# Mutational analysis of a minibinder against a DSBA-like thioredoxin domain

The binder covered a helix and an adjoining proline-rich loop on a DSBA-like thioredoxin domain-containing protein from Parvularcula. This surface mixed nonpolar side chains and exposed backbone with several basic residues. The starting minibinder, 64 residues long, lay against it with two helices. All structures and binding outcomes described here were computed, not measured.

Target sequence: MTDLRIYFHPRSPYSRLGLHIVRQERLAERADLSVHVFEGPPEGTAFLNPTDSKPKLRYILQDAPRMTLRAGLAIAPPLRPEPDYAAGIAAFYQAREQGKGLDFAIALSDARWGRSADIADESVLQECAEEAGVELGGGTDTEAHRAEDRAWISKDQVFGVPFAVIDRSGKTEPFWGQERFALIAESLIEG

Starting binder sequence: MSKKEEKEEKEEILKEAEKFMKKFSKVYNKIMEKNSGNPKIRRKVIRLFLAFWDRFIEIYLKVA

Structure prediction before any mutation:
Amino acid sequence: MTDLRIYFHPRSPYSRLGLHIVRQERLAERADLSVHVFEGPPEGTAFLNPTDSKPKLRYILQDAPRMTLRAGLAIAPPLRPEPDYAAGIAAFYQAREQGKGLDFAIALSDARWGRSADIADESVLQECAEEAGVELGGGTDTEAHRAEDRAWISKDQVFGVPFAVIDRSGKTEPFWGQERFALIAESLIEG
Amino acid sequence: MSKKEEKEEKEEILKEAEKFMKKFSKVYNKIMEKNSGNPKIRRKVIRLFLAFWDRFIEIYLKVA
Repeated sequence: MTDLRIYFHPRSPYSRLGLHIVRQERLAERADLSVHVFEGPPEGTAFLNPTDSKPKLRYILQDAPRMTLRAGLAIAPPLRPEPDYAAGIAAFYQAREQGKGLDFAIALSDARWGRSADIADESVLQECAEEAGVELGGGTDTEAHRAEDRAWISKDQVFGVPFAVIDRSGKTEPFWGQERFALIAESLIEG
Repeated sequence: MSKKEEKEEKEEILKEAEKFMKKFSKVYNKIMEKNSGNPKIRRKVIRLFLAFWDRFIEIYLKVA
């Protein structure tokens, strides 16, 4: 009985890379996979936004595209202005209820970072839903889902994305950063 | 040239650079898709893309 929790956010081009590793390694066949949205660390925890520092922003603008190209993924320049994430997150929770959380998280991240699509736009979200095999429009209790994810973030002590946790009956093994996601399959075999 | 005019010029330059990079990214993505089995072509195209991307970053950072 092994659970695998994956944390992402569409603002992160690195979490896109992590999500693709989860798919490419077929990790859902090796563990009970769930995908969660990281909107920030628990209250009172320090969090450094990379865009708050020009040297960090310059690094990310250089590094994320080269890592994206090395992964063989489609690339597009960053959006300006930064999109409102609320609609995309609400759509993701509808997708998660349909068992399509990973596929929609990937479609959403690919839309933003692979083709510079505005993920606040309803037509873009509908395209993501079609790619993931998701029906939008039925609605969901978005706040209940957000509260669930905040509780998991607190329990797993998540401080950034992408983040993964292997959980074997309460014994956890965390992985932070897309490069560490390459280790998950090996860890699942050993467990 | 006034400080306000300099800022407006940088915003206009960035806007045009964004248009170019978005179009070029689409072309890049199609070339890479068509050449998934040809590492020589892929390396050359990647190198070219990153050279333009690095120039785009410098424009982007002057405004951001």

Each round introduced several mutations into the best design so far, termed the parent sequence, and was compared with it.

## 1. F49E + F56L + E58R

Binder Phe49 rested on target Ile75, Phe56 lay against target Pro77 and Pro78, and Glu58 grazed target Arg58. Computed binding fell sharply, and the variant could not be placed reliably. A charge beside Ile75 and a smaller side chain over the prolines may both have disrupted nonpolar packing.

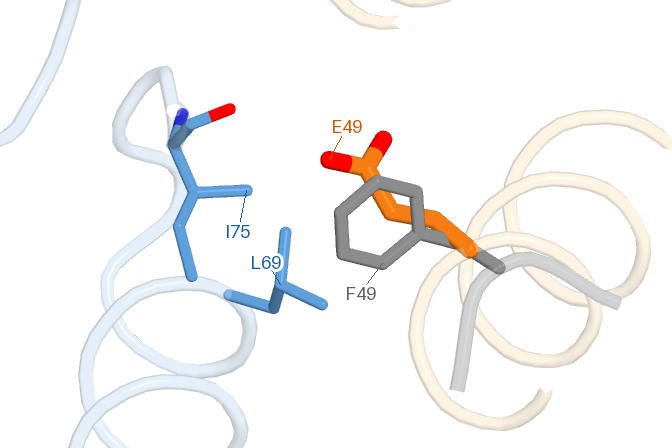
F49E beside target Leu69 and Ile75, with the old side chain in gray, the new one in orange and target residues in blue. The close-ups each come from a single predicted structure, whose polar contacts are dashed; the text goes by what most predictions agree on, which may be fewer bonds.

## 2. E11D + E18Q + E58I

Binder Glu11 and Glu18 both formed salt bridges with target Arg80, while Glu58 lay at the margin. The variant was inferior by the score. Gln18 still touched Arg80, but Asp11 and Ile58 made no lasting contact. Losing both salt bridges without compensation was a plausible cause.

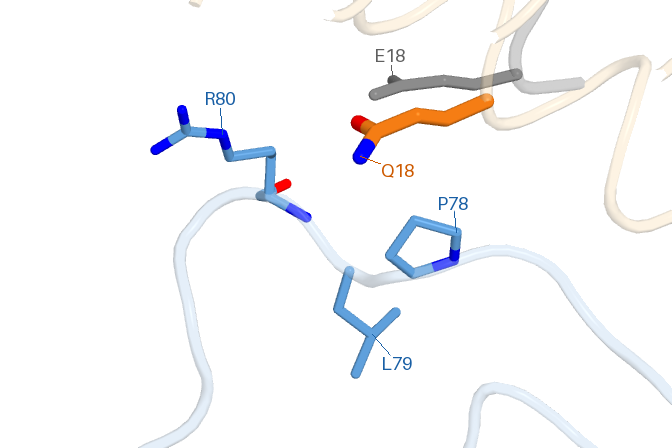
E18Q near target Pro78, Leu79 and Arg80.

## 3. K22Q + R42T + L61F

Binder Lys22 touched target Pro77 and Ser116, and Arg42 had no stable partner. Binder Leu61 packed against target Leu57, Arg58 and Leu61, and its backbone hydrogen-bonded to target Lys54. The modelled interface deteriorated severely. Phe61 retained the packing but not the hydrogen bond, and binder Trp53, Phe56 and Tyr60 each lost a loop contact. The larger ring may have displaced the second helix.

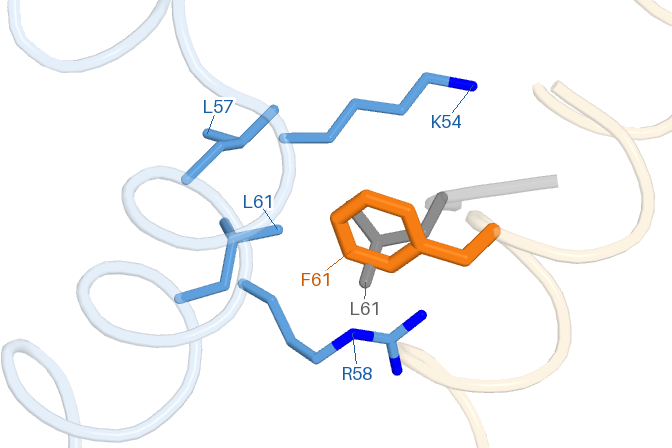
L61F among target Lys54, Leu57, Arg58 and Leu61.

## 4. W53F + Y60K

Binder Trp53 sat among target Pro65 and the loop from Ile75 to Pro78, hydrogen-bonding to the backbone of target Leu61. Binder Tyr60 touched target Leu61 and Arg80. Computed binding dropped steeply, leaving no credible pose. Phenylalanine is smaller than tryptophan and lacks its ring NH donor, which made W53F the likelier cause.

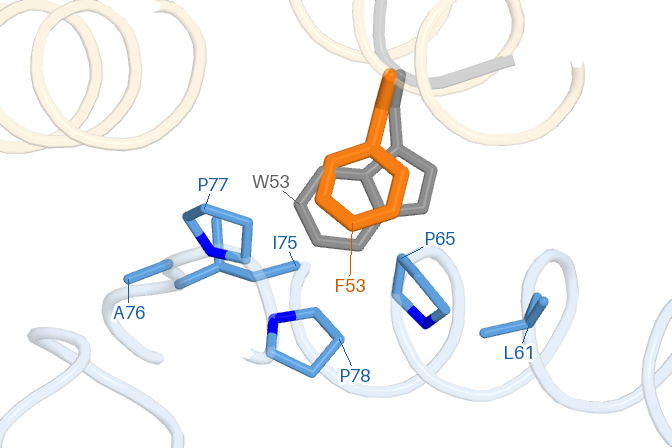
W53F amid target Leu61, Pro65 and the Ile75 to Pro78 loop.

## 5. L14H + I57V + Y60L

Binder Leu14 leaned on target Arg80, Ile57 on target Leu61 and Gln62, and Tyr60 on target Leu61 and Arg80. The result was far inferior by the score, with no dependable binding geometry. The contacts did not reveal why.

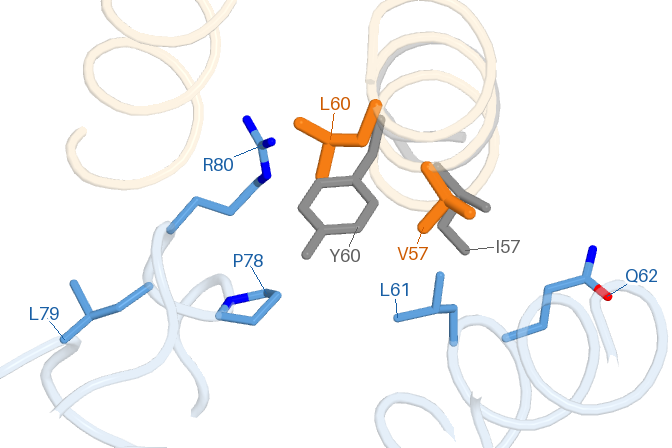
I57V and Y60L near target Leu61, Gln62 and Arg80.

## 6. K22H + N29H + E58G

Binder Asn29 touched target Ala74 and hydrogen-bonded to the backbone of target Ile75. Binder Lys22 met target Pro77 and Ser116, and Glu58 remained peripheral. The modelled interface deteriorated so much that its arrangement was uncertain. Histidine may have fitted the Asn29 hydrogen bond poorly, and glycine may have destabilized the second helix.

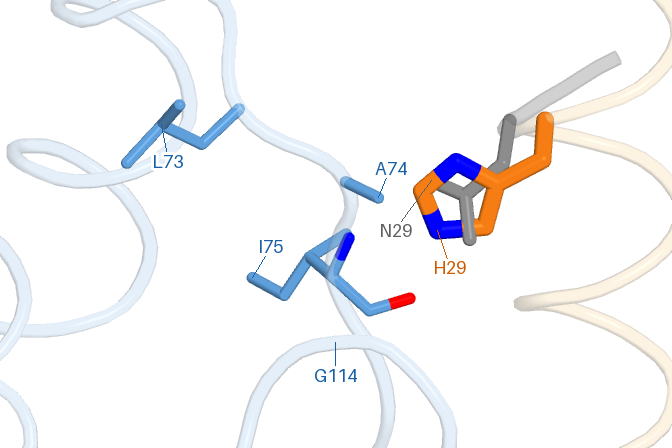
N29H, laid onto the earlier design's pose, near target Leu73, Ala74, Ile75 and Gly114.

## 7. E18F + I46D

Binder Glu18 paired with target Arg80, whereas Ile46 only brushed target Leu69. Computed binding went up, and both mutations entered the parent sequence. Phe18 packed on target Pro78 and Arg80, while binder Asp46 and Phe49 engaged target Leu69. Aromatic packing on the loop may have outweighed the lost salt bridge, although neither mutation was tested alone.

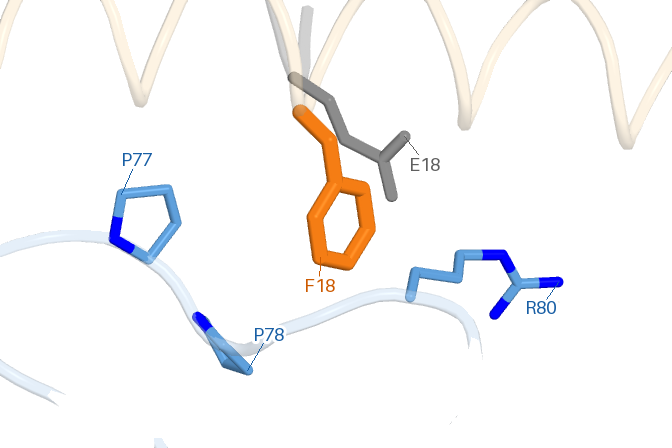
E18F beside target Pro77, Pro78 and Arg80.

## 8. M21W + R42D + W53Y

Binder Met21 lay on target Pro77, Arg42 grazed target Gly72, and Trp53 bridged the target's helix and loop. The variant proved much inferior by the score. Trp21 reached target Pro78, but Tyr53 lost Pro77 and Pro78 and hydrogen-bonded to the backbone of target Ala76 instead of Leu61. Tyrosine apparently could not reproduce the tryptophan's fit, and Trp21 may have crowded it.

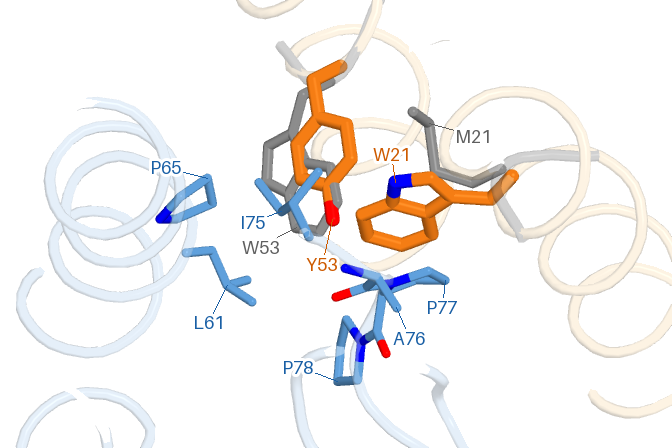
W53Y and M21W around target Leu61, Pro65 and the Ile75 to Pro78 loop.

## 9. F49Y + Y60K

Binder Phe49 covered target Leu69 and Ile75, and Tyr60 now touched only target Leu61. Computed binding was essentially unchanged, so the parent sequence was retained. Tyr49 preserved both contacts, while Lys60 scarcely reached the target. This tolerance of Y60K pointed further to W53F as the problem in round 4.

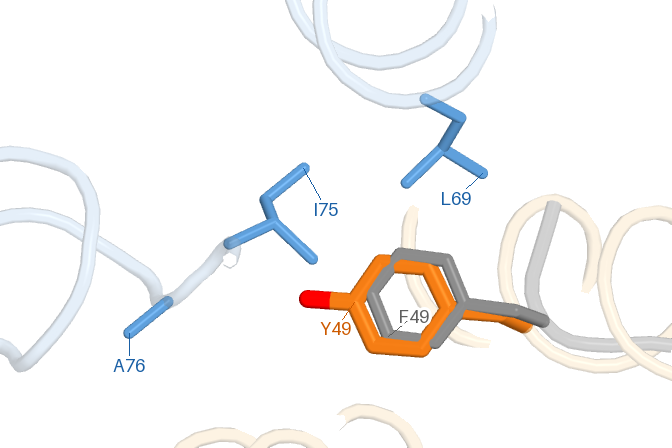
F49Y beside target Leu69, Ile75 and Ala76.

## 10. L14H + Y28F + L50Y

Binder Leu14 contacted target Arg80, Tyr28 target Leu69 and Ile75, and Leu50 target Arg66 and Leu69. The modelled interface improved, and all three mutations were carried forward. Each replacement kept its partners, while binder Phe18 shifted to target Pro77, Leu79 and Ser116. Tyr50 may have covered the target helix more fully, but the contacts did not clearly explain the gain.

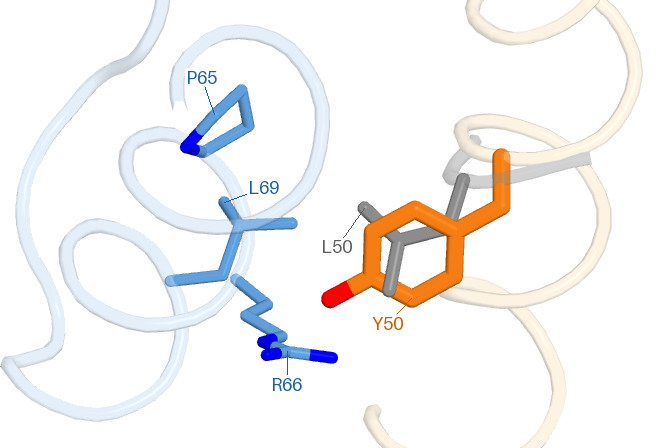
L50Y against target Pro65, Arg66 and Leu69.

## 11. I57F + E58N + V63A

Binder Ile57 packed on target Leu61 and Gln62, and Glu58 now formed a salt bridge with target Arg58. Binder Val63 held target Arg80 through packing and a backbone hydrogen bond. Computed binding plunged, and no trustworthy pose emerged. Crowding at position 57, the lost charge and reduced packing at 63 were all possible causes.

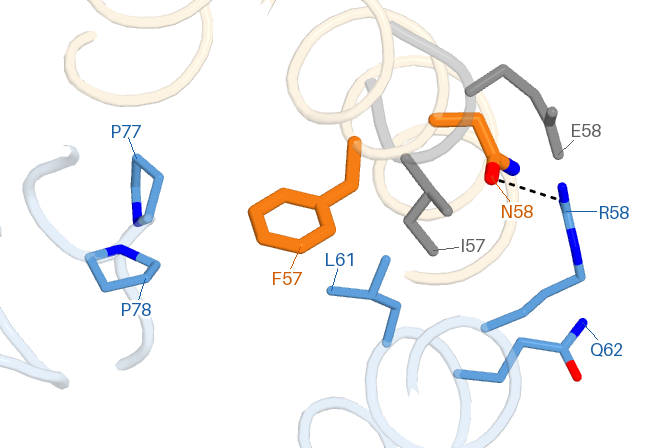
I57F and E58N near target Arg58, Leu61 and Gln62.

## 12. S25W + W53Y + Y60V

Binder Ser25 skimmed target Ile75 to Pro77, Trp53 remained between helix and loop, and Tyr60 met target Leu61, Pro78 and Arg80. By the score the variant was greatly inferior, and its placement was unresolved. Besides the loss of Trp53, a bulky residue so close to the loop at position 25 may have clashed.

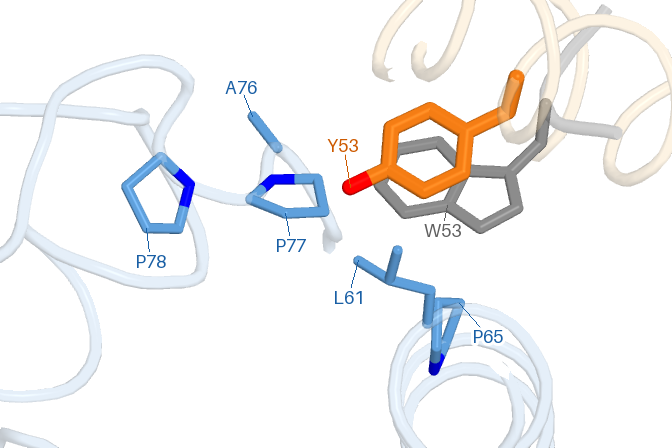
W53Y among target Leu61, Pro65, Ala76, Pro77 and Pro78.

## 13. F49Y + W53F

Binder Phe49 lay on target Leu69 and Ile75, next to Trp53 and its hydrogen bond to target Leu61. The modelled interface deteriorated drastically and yielded no convincing pose. Because F49Y had been tolerated in round 9, the loss of tryptophan was the probable cause.

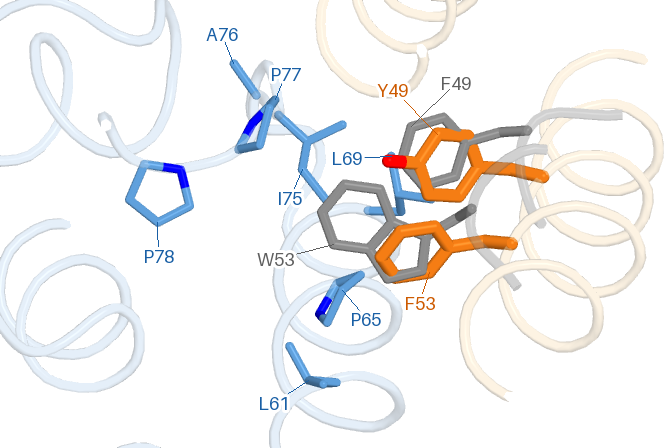
W53F and F49Y near target Leu61, Pro65, Leu69 and Ile75.

## 14. F49Y + D54L + A64V

Binder Phe49 contacted target Leu69 and Ile75, Asp54 had no regular partner, and Ala64 brushed target Leu57 and Arg80. The variant was superior by the score and became the parent sequence. Tyr49 kept its contacts, Leu54 packed on target Gln62, and the Val64 backbone hydrogen-bonded to target Lys54. Binder Tyr50 also gained a hydrogen bond to the backbone of target Gln62. These additions along the target helix plausibly accounted for the gain.

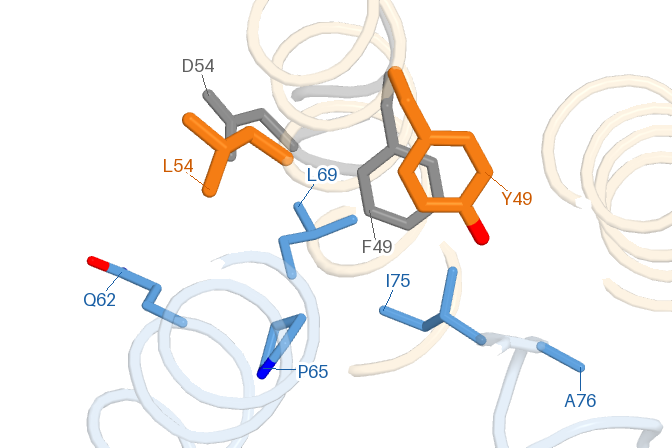
F49Y and D54L near target Gln62, Pro65, Leu69 and Ile75.

## 15. F56Y + I57V + Y60K

Binder Phe56 touched target Pro77, Ile57 target Leu61 and Gln62, and Tyr60 target Leu61, Pro78 and Arg80. Computed binding held roughly steady, and the mutations were not adopted. Tyr56 stayed on Pro77, while Val57 and Lys60 retained only target Leu61. The lost contacts may have mattered little, or been offset by binder Val64 reaching target Leu57.

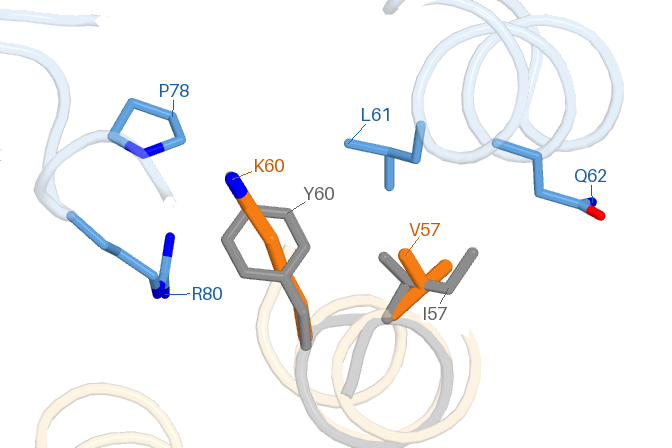
Y60K and I57V beside target Leu61, Gln62, Pro78 and Arg80.

## 16. M21I + Y50L + F56W

Binder Met21 and Phe56 both met target Pro77. Binder Tyr50 spanned target Gln62, Pro65, Arg66 and Leu69, hydrogen-bonding to the Gln62 backbone. The modelled interface deteriorated markedly. Ile21 and Trp56 kept Pro77, but Leu50 lost Gln62, and binder Phe28 left target Leu69 and Ile75. The missing hydrogen bond and repacking around the larger Trp56 may both have contributed.

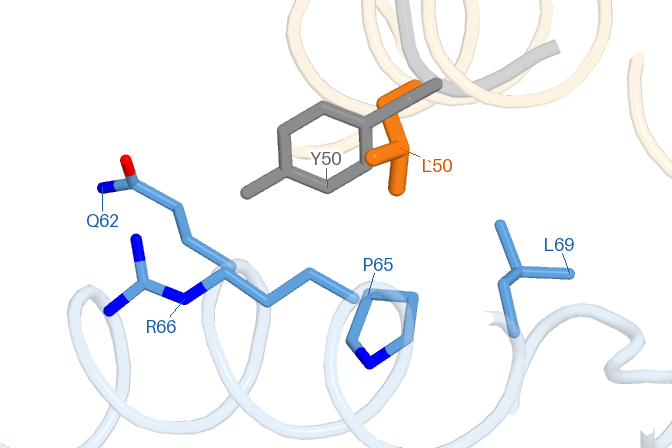
Y50L beside target Gln62, Pro65, Arg66 and Leu69.

## 17. F18W + V63I

Binder Phe18 packed on target Pro77, Leu79 and Ser116, while Val63 engaged target Arg80. Computed binding went down substantially. Trp18 moved toward target Pro78 and Arg80, gaining a hydrogen bond to the Pro78 backbone, but Ile63 lost steady contact. The salt bridge of binder Glu11 and the packing of binder Phe28 also disappeared, suggesting that the added bulk had shifted the binder.

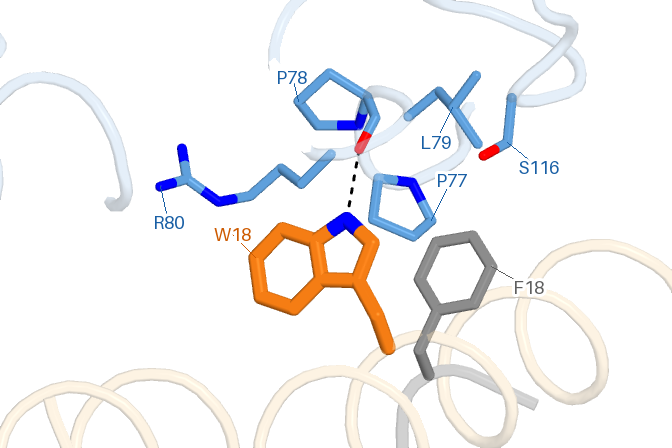
F18W along target Pro77 to Arg80 and Ser116.

## The resulting design

The best design came from round 14 and carried L14H + E18F + Y28F + I46D + F49Y + L50Y + D54L + A64V. It was far superior to the start by the score, and its interface was predicted with confidence.

Final binder sequence: MSKKEEKEEKEEIHKEAFKFMKKFSKVFNKIMEKNSGNPKIRRKVDRLYYAFWLRFIEIYLKVV

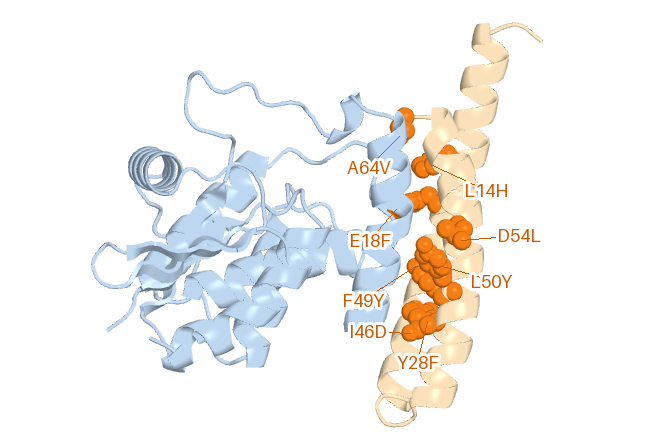
The final complex, with the target in pale blue, the binder in pale orange and side chains differing from the start as orange spheres.

## What the predictions favored

The predictions most consistently favored tryptophan at binder position 53, packed between target Pro65 and the loop and hydrogen-bonded to the backbone of target Leu61. Every variant with phenylalanine or tyrosine there fared far worse.

Around it, the favored designs placed aromatic rings at binder positions 18 and 56 against the target's prolines, and at 28 and 49 against target Leu69 and Ile75. Binder Tyr50, Leu54, Ile57 and Leu61 covered the target helix. Polar links ran from binder Asn29 to the backbone of target Ile75, and from binder Glu11 and Glu58 to target Arg80 and Arg58, respectively. Binder position 60 accepted lysine as well as tyrosine.

Beyond replacing Trp53, the predictions argued against glutamate at binder position 49, tryptophan at 18, 21, 25 or 56, and phenylalanine at 57 or 61. These cautions remained tentative because each mutation had been tested only in combination.